Side-chain substitutions in a minibinder against a probable 2-phosphosulfolactate phosphatase

A protein surface that mixes nonpolar side chains with charged ones and exposed backbone poses a chemical problem: a partner must cover the oily parts without stranding polar groups away from water. The probable 2-phosphosulfolactate phosphatase of Pseudothermotoga lettingae presents such a site, which an 84-residue minibinder meets with two helices. Every structure and outcome described here is a model's prediction, not an experimental result.

Target sequence: MIDVLFLPEPVSQQHVCVVVDVLRATSTIVTALANGARCVVPVRKIAEAKKRKAENILICGERKGIKPKGFDLGNSPIEYFTVKDKEVILTTTNGTRAISMINSQKLYAACFLNLHAVIEQLRNHDHVTIVCSGQKGKIAYEDVLCAGAIVYELNDKLTDGARISRELWKQSRRKDLSKLLFESQHAQELAEYGFSSDITFCSQTDLYSIVPVFVEDRFIKQAP

Starting binder: GAKTRFQRLPRPEKIAEFQQQLPQAIEKTGLLIAAAEQAAADIADGSKDREEALRRLALALTYLGIHVRDSSAFLATNARRIDA

Here is the predicted structure of the unmutated complex.
Amino acid sequence: MIDVLFLPEPVSQQHVCVVVDVLRATSTIVTALANGARCVVPVRKIAEAKKRKAENILICGERKGIKPKGFDLGNSPIEYFTVKDKEVILTTTNGTRAISMINSQKLYAACFLNLHAVIEQLRNHDHVTIVCSGQKGKIAYEDVLCAGAIVYELNDKLTDGARISRELWKQSRRKDLSKLLFESQHAQELAEYGFSSDITFCSQTDLYSIVPVFVEDRFIKQAP
Amino acid sequence: GAKTRFQRLPRPEKIAEFQQQLPQAIEKTGLLIAAAEQAAADIADGSKDREEALRRLALALTYLGIHVRDSSAFLATNARRIDA
Repeated sequence: MIDVLFLPEPVSQQHVCVVVDVLRATSTIVTALANGARCVVPVRKIAEAKKRKAENILICGERKGIKPKGFDLGNSPIEYFTVKDKEVILTTTNGTRAISMINSQKLYAACFLNLHAVIEQLRNHDHVTIVCSGQKGKIAYEDVLCAGAIVYELNDKLTDGARISRELWKQSRRKDLSKLLFESQHAQELAEYGFSSDITFCSQTDLYSIVPVFVEDRFIKQAP
Repeated sequence: GAKTRFQRLPRPEKIAEFQQQLPQAIEKTGLLIAAAEQAAADIADGSKDREEALRRLALALTYLGIHVRDSSAFLATNARRIDA
């Protein structure tokens, strides 16, 4: 059975969860780990992030789309090409909140950048819940679209949320993904803050083949 | 009309947004240049995976180009709004 939650809810299930925040948190997590970061530690508060500053630990993230003063990197995935052997402490408005609400047996991070790697990982599981992070408590078009792309490739019983997501992807899959993402409300806000290049980057499919897995308090690359 | 003129005037919050965004665009440019430099160094090193380093270089240069193009368009758009 495959379920899709359009907004984060408290989840304490003994099955697999996948968190999605295409613009931009899960795209950032995937990019950081793909470029050799040791881990990505999501935290809820700026103060919590800042107290972790140390050698080889980067304080990263955004509030209202913008890097806070004193942070090393923002939540722009293309800032994460040179993070080899660094620990990344990440705090974001929506994604780190969504992650904090999930207590599952397994938790993966997904976006378009690692789409088919995640799909292949999920073929081994009987019960999957995809959790869309949303934006400011509202449904994010790009998250539901990505969830739909995952569901479309899996052959299993679907909840109504998963069916709706799959249908959205089915209607959209032959269109230019970059153009689709730019039409979302969140992408339009990011573009107004000067982050258009991030939207283009996040629209790439299968740039990376890694699957971030959440262990204790952090995402790491899944072992082979 | 009068509404059109008021809508063309820059608002204080738009000026602050522009000023805040410009330093971050410059920082991102520097990060992309550094990524390209590191990939180029890895190619020259000869002891690194050359194919992987070439892919990293191409990606860094591609997104440097996209970022600069989009940042230039963003600045031009906001300059017209400020000047109006």

Each round makes substitutions in the current lead, initially the starting binder, and is judged against it.

1. Following L31->A + H67->N, the complex is predicted to be far less stable. On the binder's first helix, L31 rests against target L73 and E79, whereas alanine only grazes E79. Position 67, on the second helix, hardly reaches target S197 with either side chain. Losing the leucine's bulk is the likelier cause, although the two changes are not separated. Neither is kept.

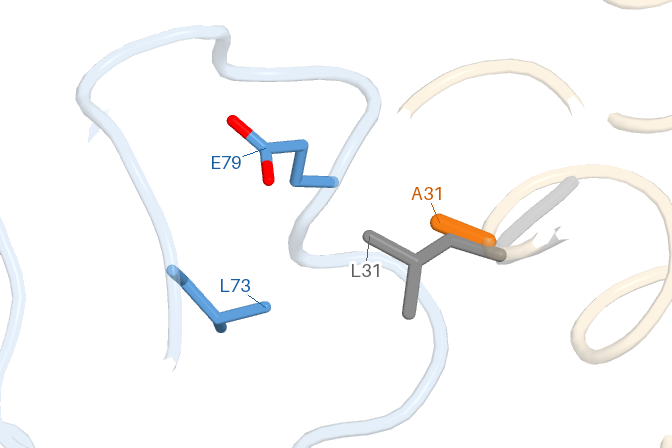
L31->A beside target L73 and E79, with the old side chain in gray, the new one in orange and target residues in blue. In every panel, a dashed line is a polar contact in that particular model; only those that persist from model to model count as bonds in the text.

2. Given Q21->F + E27->W + L31->M + F74->N, the model expects slightly diminished binding. Binder W27 lies against target K67, L73 and E79 but gives up the glutamate's salt bridge to K67, and position 21 shifts from target Y193 to G194. Binder M31 and N74 only brush surfaces that their predecessors cover. The new aromatic contacts may partly offset this looser fit, but the starting binder remains the current lead.

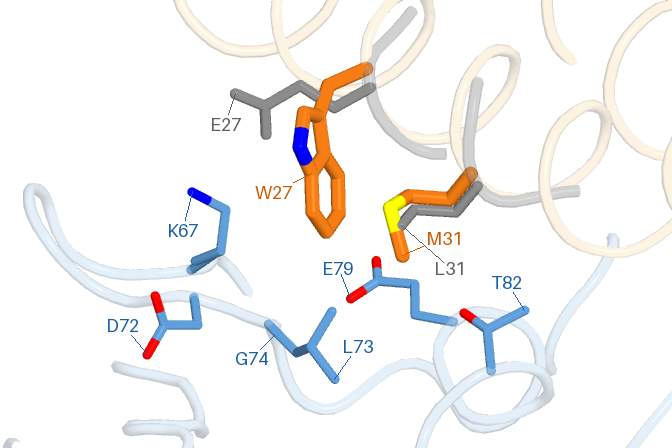
E27->W and L31->M near target K67, L73, E79 and T82.

3. For Q24->Y + A60->Y, the predicted call is better. Binder Y24 exchanges a hydrogen bond to the backbone of target K67 for one to E79, and lies against K67 and F195. Binder Y60 covers target F81, which alanine scarcely reaches, and hydrogen-bonds to target N35. Tyrosine plausibly suits such mixed surfaces by offering both a ring and a hydroxyl, though the credit belongs to the pair. Both are carried forward.

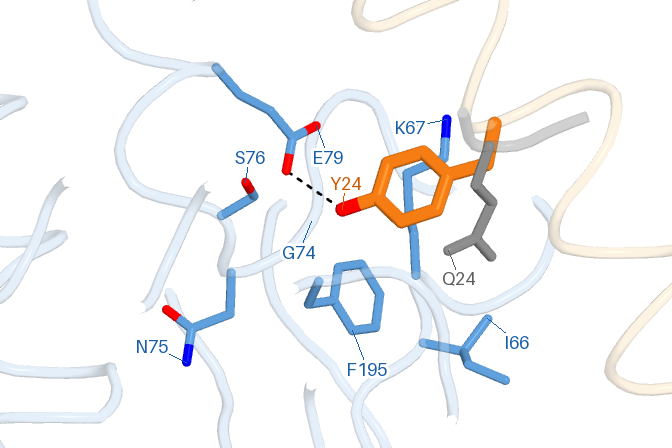
Q24->Y among target K67, E79 and F195.

4. With E17->Q + K48->A + Y60->A + Y63->M, the modelled complex is about equally stable. Binder position 17 keeps its contacts with target I66 and Y193, and position 48 has no lasting contact. Binder A60 forfeits the bond to target N35, while M63 loses the bond to target Q204 but touches I78, F81, S197 and F201. New salt bridges from binder R5 to target E189 and E192 may compensate. The current lead is unchanged.

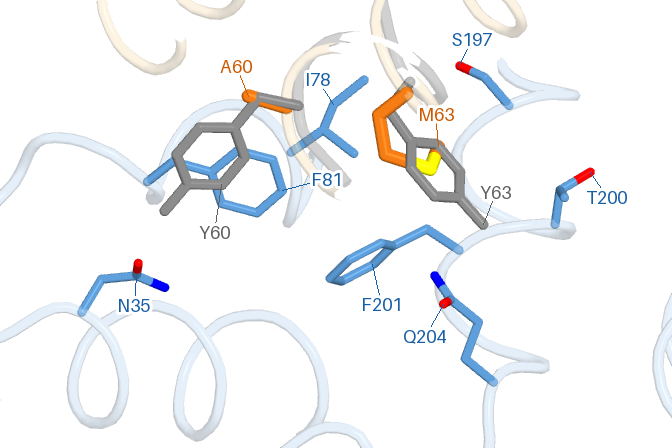
Y63->M and Y60->A with target N35, I78, F81, F201 and Q204.

5. Binding is expected to be greatly diminished by E27->W + L59->Y. Binder W27 again sacrifices the salt bridge to target K67. Binder Y59 extends from target L207 to F201 and Q204, hydrogen-bonding to the latter, while its neighbour Y60 loses its bond to target N35. Since W27 accompanies only a slight loss in round 2, a poor fit of the larger residue at 59 is suspected, though the contacts alone do not explain so large a drop. Both are discarded.

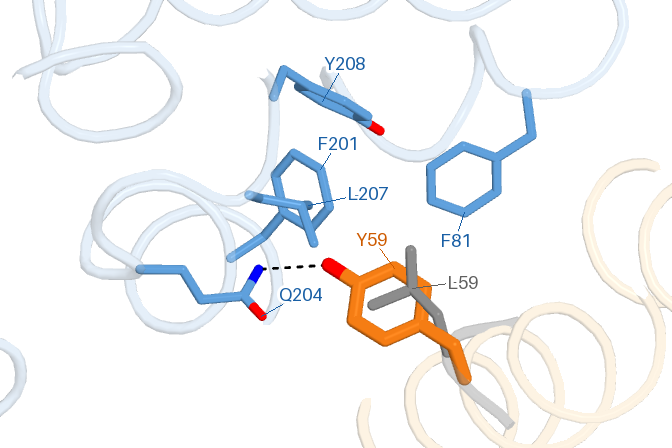
L59->Y beside target F201, Q204 and L207.

6. For E17->I + Q21->L + Y60->L + F74->H, the computed call is far worse. In the current lead, binder Q21 hydrogen-bonds to the backbone of target Y193, and binder Y60 to target N35; leucine side chains can do neither. Binder E17 and F74 also touch target Y193. The variant cannot be placed reliably on the target, so there are no new contacts to explain the loss, and it is set aside.

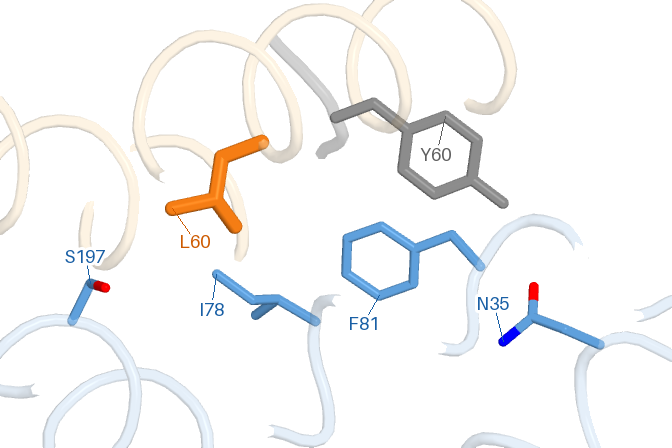
Y60->L with target N35, I78, F81 and S197.

7. Following Y24->Q + A44->P + E51->A + F74->H, the complex is predicted to be less stable. Binder Q24 gives up target E79 and F195 to bond with the K67 backbone again, and binder H74 adds a hydrogen bond to the backbone of target E192. Positions 44 and 51 make no persistent contact, so the cost may lie within the binder, where proline could disturb the first helix. None of these changes is retained.

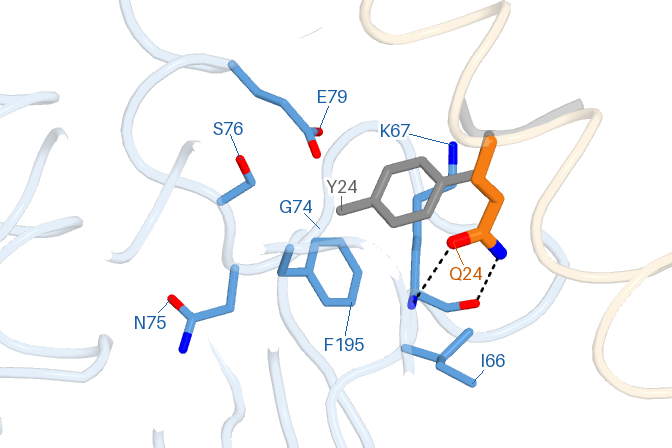
Y24->Q near target K67, E79 and F195.

8. Given Q20->Y + E27->D, the model expects essentially unaltered binding. Where glutamine only skims target I66, binder Y20 lies against I66 and K67 and hydrogen-bonds to the backbone of target K67 and P68. The shorter aspartate at binder position 27 loses the salt bridge to K67. Gain and loss may cancel, and the current lead stands.

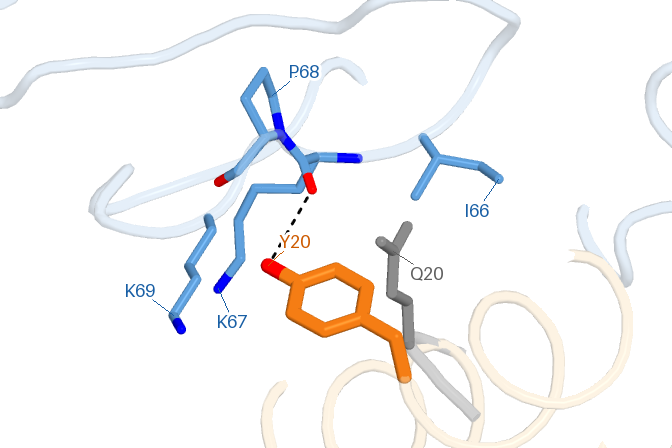
Q20->Y beside target I66, K67, P68 and K69.

9. For Y24->Q + Y63->M, the predicted call is no real difference. Binder Q24 again trades the bond to target E79 for one to the K67 backbone. Binder M63 loses target T200 and Q204, keeps I78 and F201, and adds S197. Neither tyrosine appears indispensable when its replacement preserves some contact. The variant is not adopted.

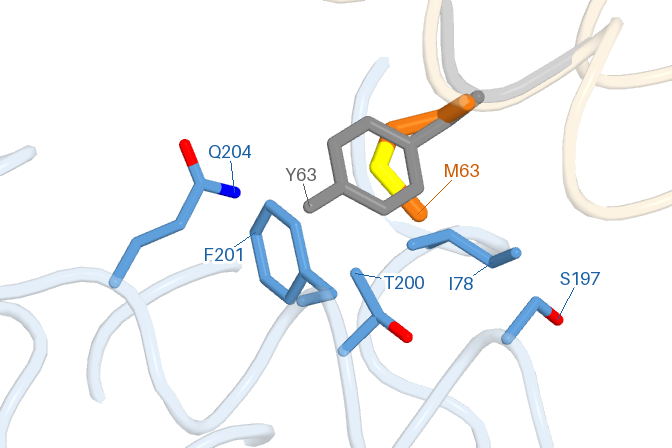
Y63->M among target I78, S197, T200, F201 and Q204.

10. Following Q20->R + Y24->Q + E27->R + K28->T, the modelled complex is more stable. Binder R27 forms a salt bridge with target E79, despite lying near the like charge of K67. Binder T28 hydrogen-bonds to E79, taking over a role of Y24, and contacts target I78. Binder R20 and Q24 both hydrogen-bond to the backbone of target Y193, while resting on target I66 and F195, respectively. The gain probably reflects this rearranged polar network, with no single substitution isolated. All four enter the current lead.

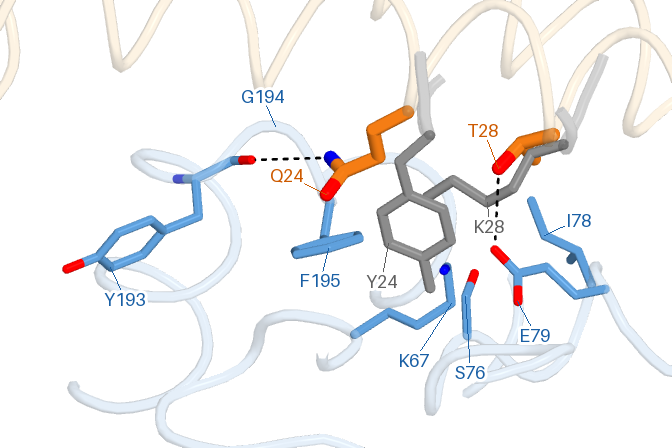
Y24->Q and K28->T with target I78, E79, Y193 and F195.

11. Given A34->N + I66->S, the model expects diminished binding. Binder position 34 stays at the fringe of target T82. On the second helix, binder I66 sits against target S197, a contact that the smaller serine nearly loses. Reduced packing may be responsible, and asparagine also favors a helix less than alanine does. Neither substitution is kept.

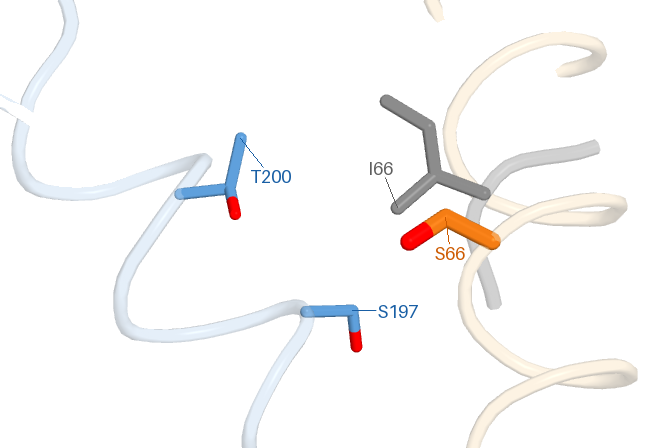
Binder I66->S beside target S197 and T200.

12. For P23->G + F74->H, the computed call is slightly better. Histidine keeps a ring against target E192 and G194 and adds a hydrogen bond to the E192 backbone, as binder Q21 now also does. Position 23 has no regular target contact, but removing proline may relax the first helix. H74 also appears in the poorer variants of rounds 6 and 7, so any benefit it brings seems modest or dependent on context. Both substitutions are carried forward.

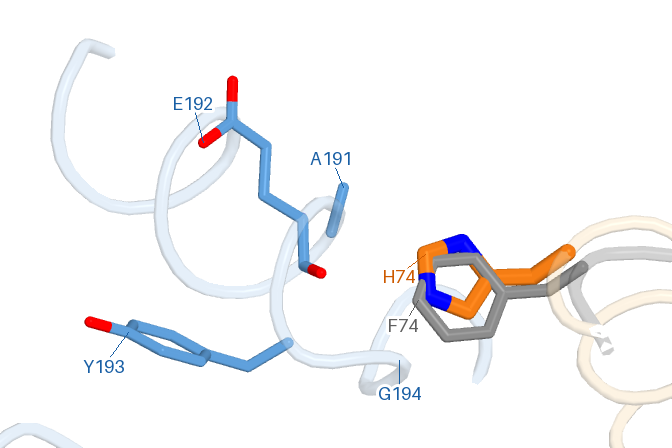
F74->H near target A191, E192, Y193 and G194.

13. With Q19->E + Y63->M, the complex is predicted to be about as stable as before. Binder position 19 does not engage the target in either form. Binder M63 retains target F201 and adds S197 but gives up I78, T200 and Q204. Nearby, binder L59 gains target F81 and F201, and binder I66 gains target T200, perhaps making up the difference. The current lead is retained.

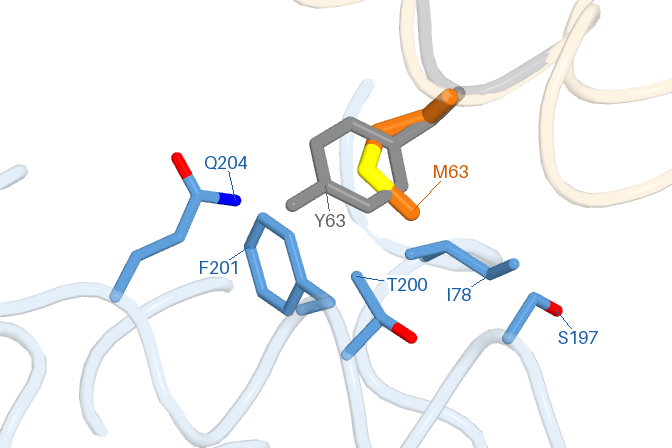
Y63->M with target I78, S197, F201 and Q204.

14. Given Q24->N + Y63->M + D70->E + H74->L, expected binding is essentially unaltered. Binder N24 still contacts target F195, and binder E70, like the aspartate, touches target S196. The replacements at 24, 63 and 74 lose hydrogen bonds to target Y193, Q204 and E192, respectively. Binder L59 and I66 again pick up contacts, but these do not clearly explain why the losses cost so little. The variant is not adopted.

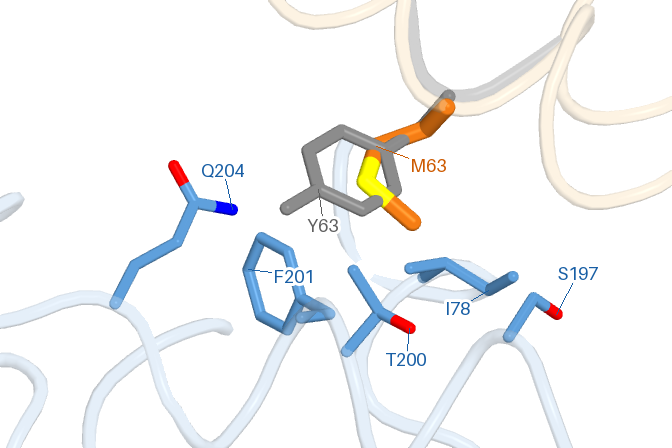
Y63->M beside target I78, S197, T200 and F201.

The best design overall is that of round 12, which is predicted to bind far better than the start and differs from it by Q20->R + P23->G + E27->R + K28->T + A60->Y + F74->H. Its interface is modelled with confidence.

Final binder: GAKTRFQRLPRPEKIAEFQRQLGQAIRTTGLLIAAAEQAAADIADGSKDREEALRRLALYLTYLGIHVRDSSAHLATNARRIDA

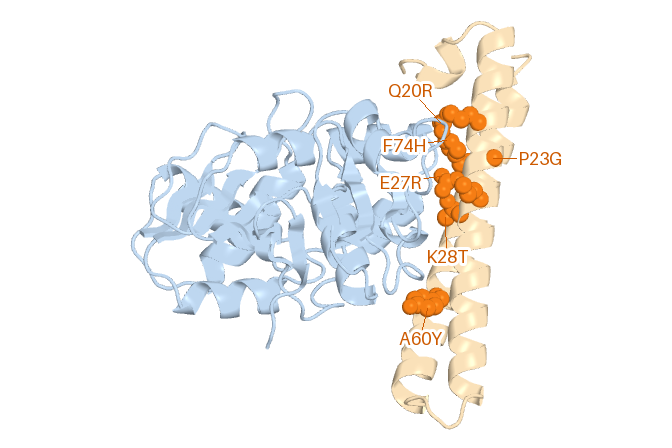
The final complex, with the target in pale blue, the binder in pale orange and side chains that differ from the start as orange spheres.

The predictions favor a binder with a nonpolar center and a polar rim. In the center, binder L31, L32, A35 and L59 cover target L73, I78, F81 and L207, and binder I66 meets target S197. Tyrosine at 60 can both cover target F81 and bond to N35, although one variant does about as well without it. Position 63 accepts either tyrosine or methionine against target F201.

At the rim, the favored combination places arginine at 27 to pair with target E79, threonine at 28 against target I78, and arginine at 20 against target I66. Hydrogen-bonding side chains at 21, 24 and 74 engage the backbone of target E192 and Y193, though not every such bond appears necessary.

The predictions argue against small residues at binder positions 31 and 66, tyrosine at 59 together with tryptophan at 27, and probably proline within the first helix. They also disfavor the combination that puts aliphatic residues at 17, 21 and 60. Each of these preferences is inferred from substitutions made in groups.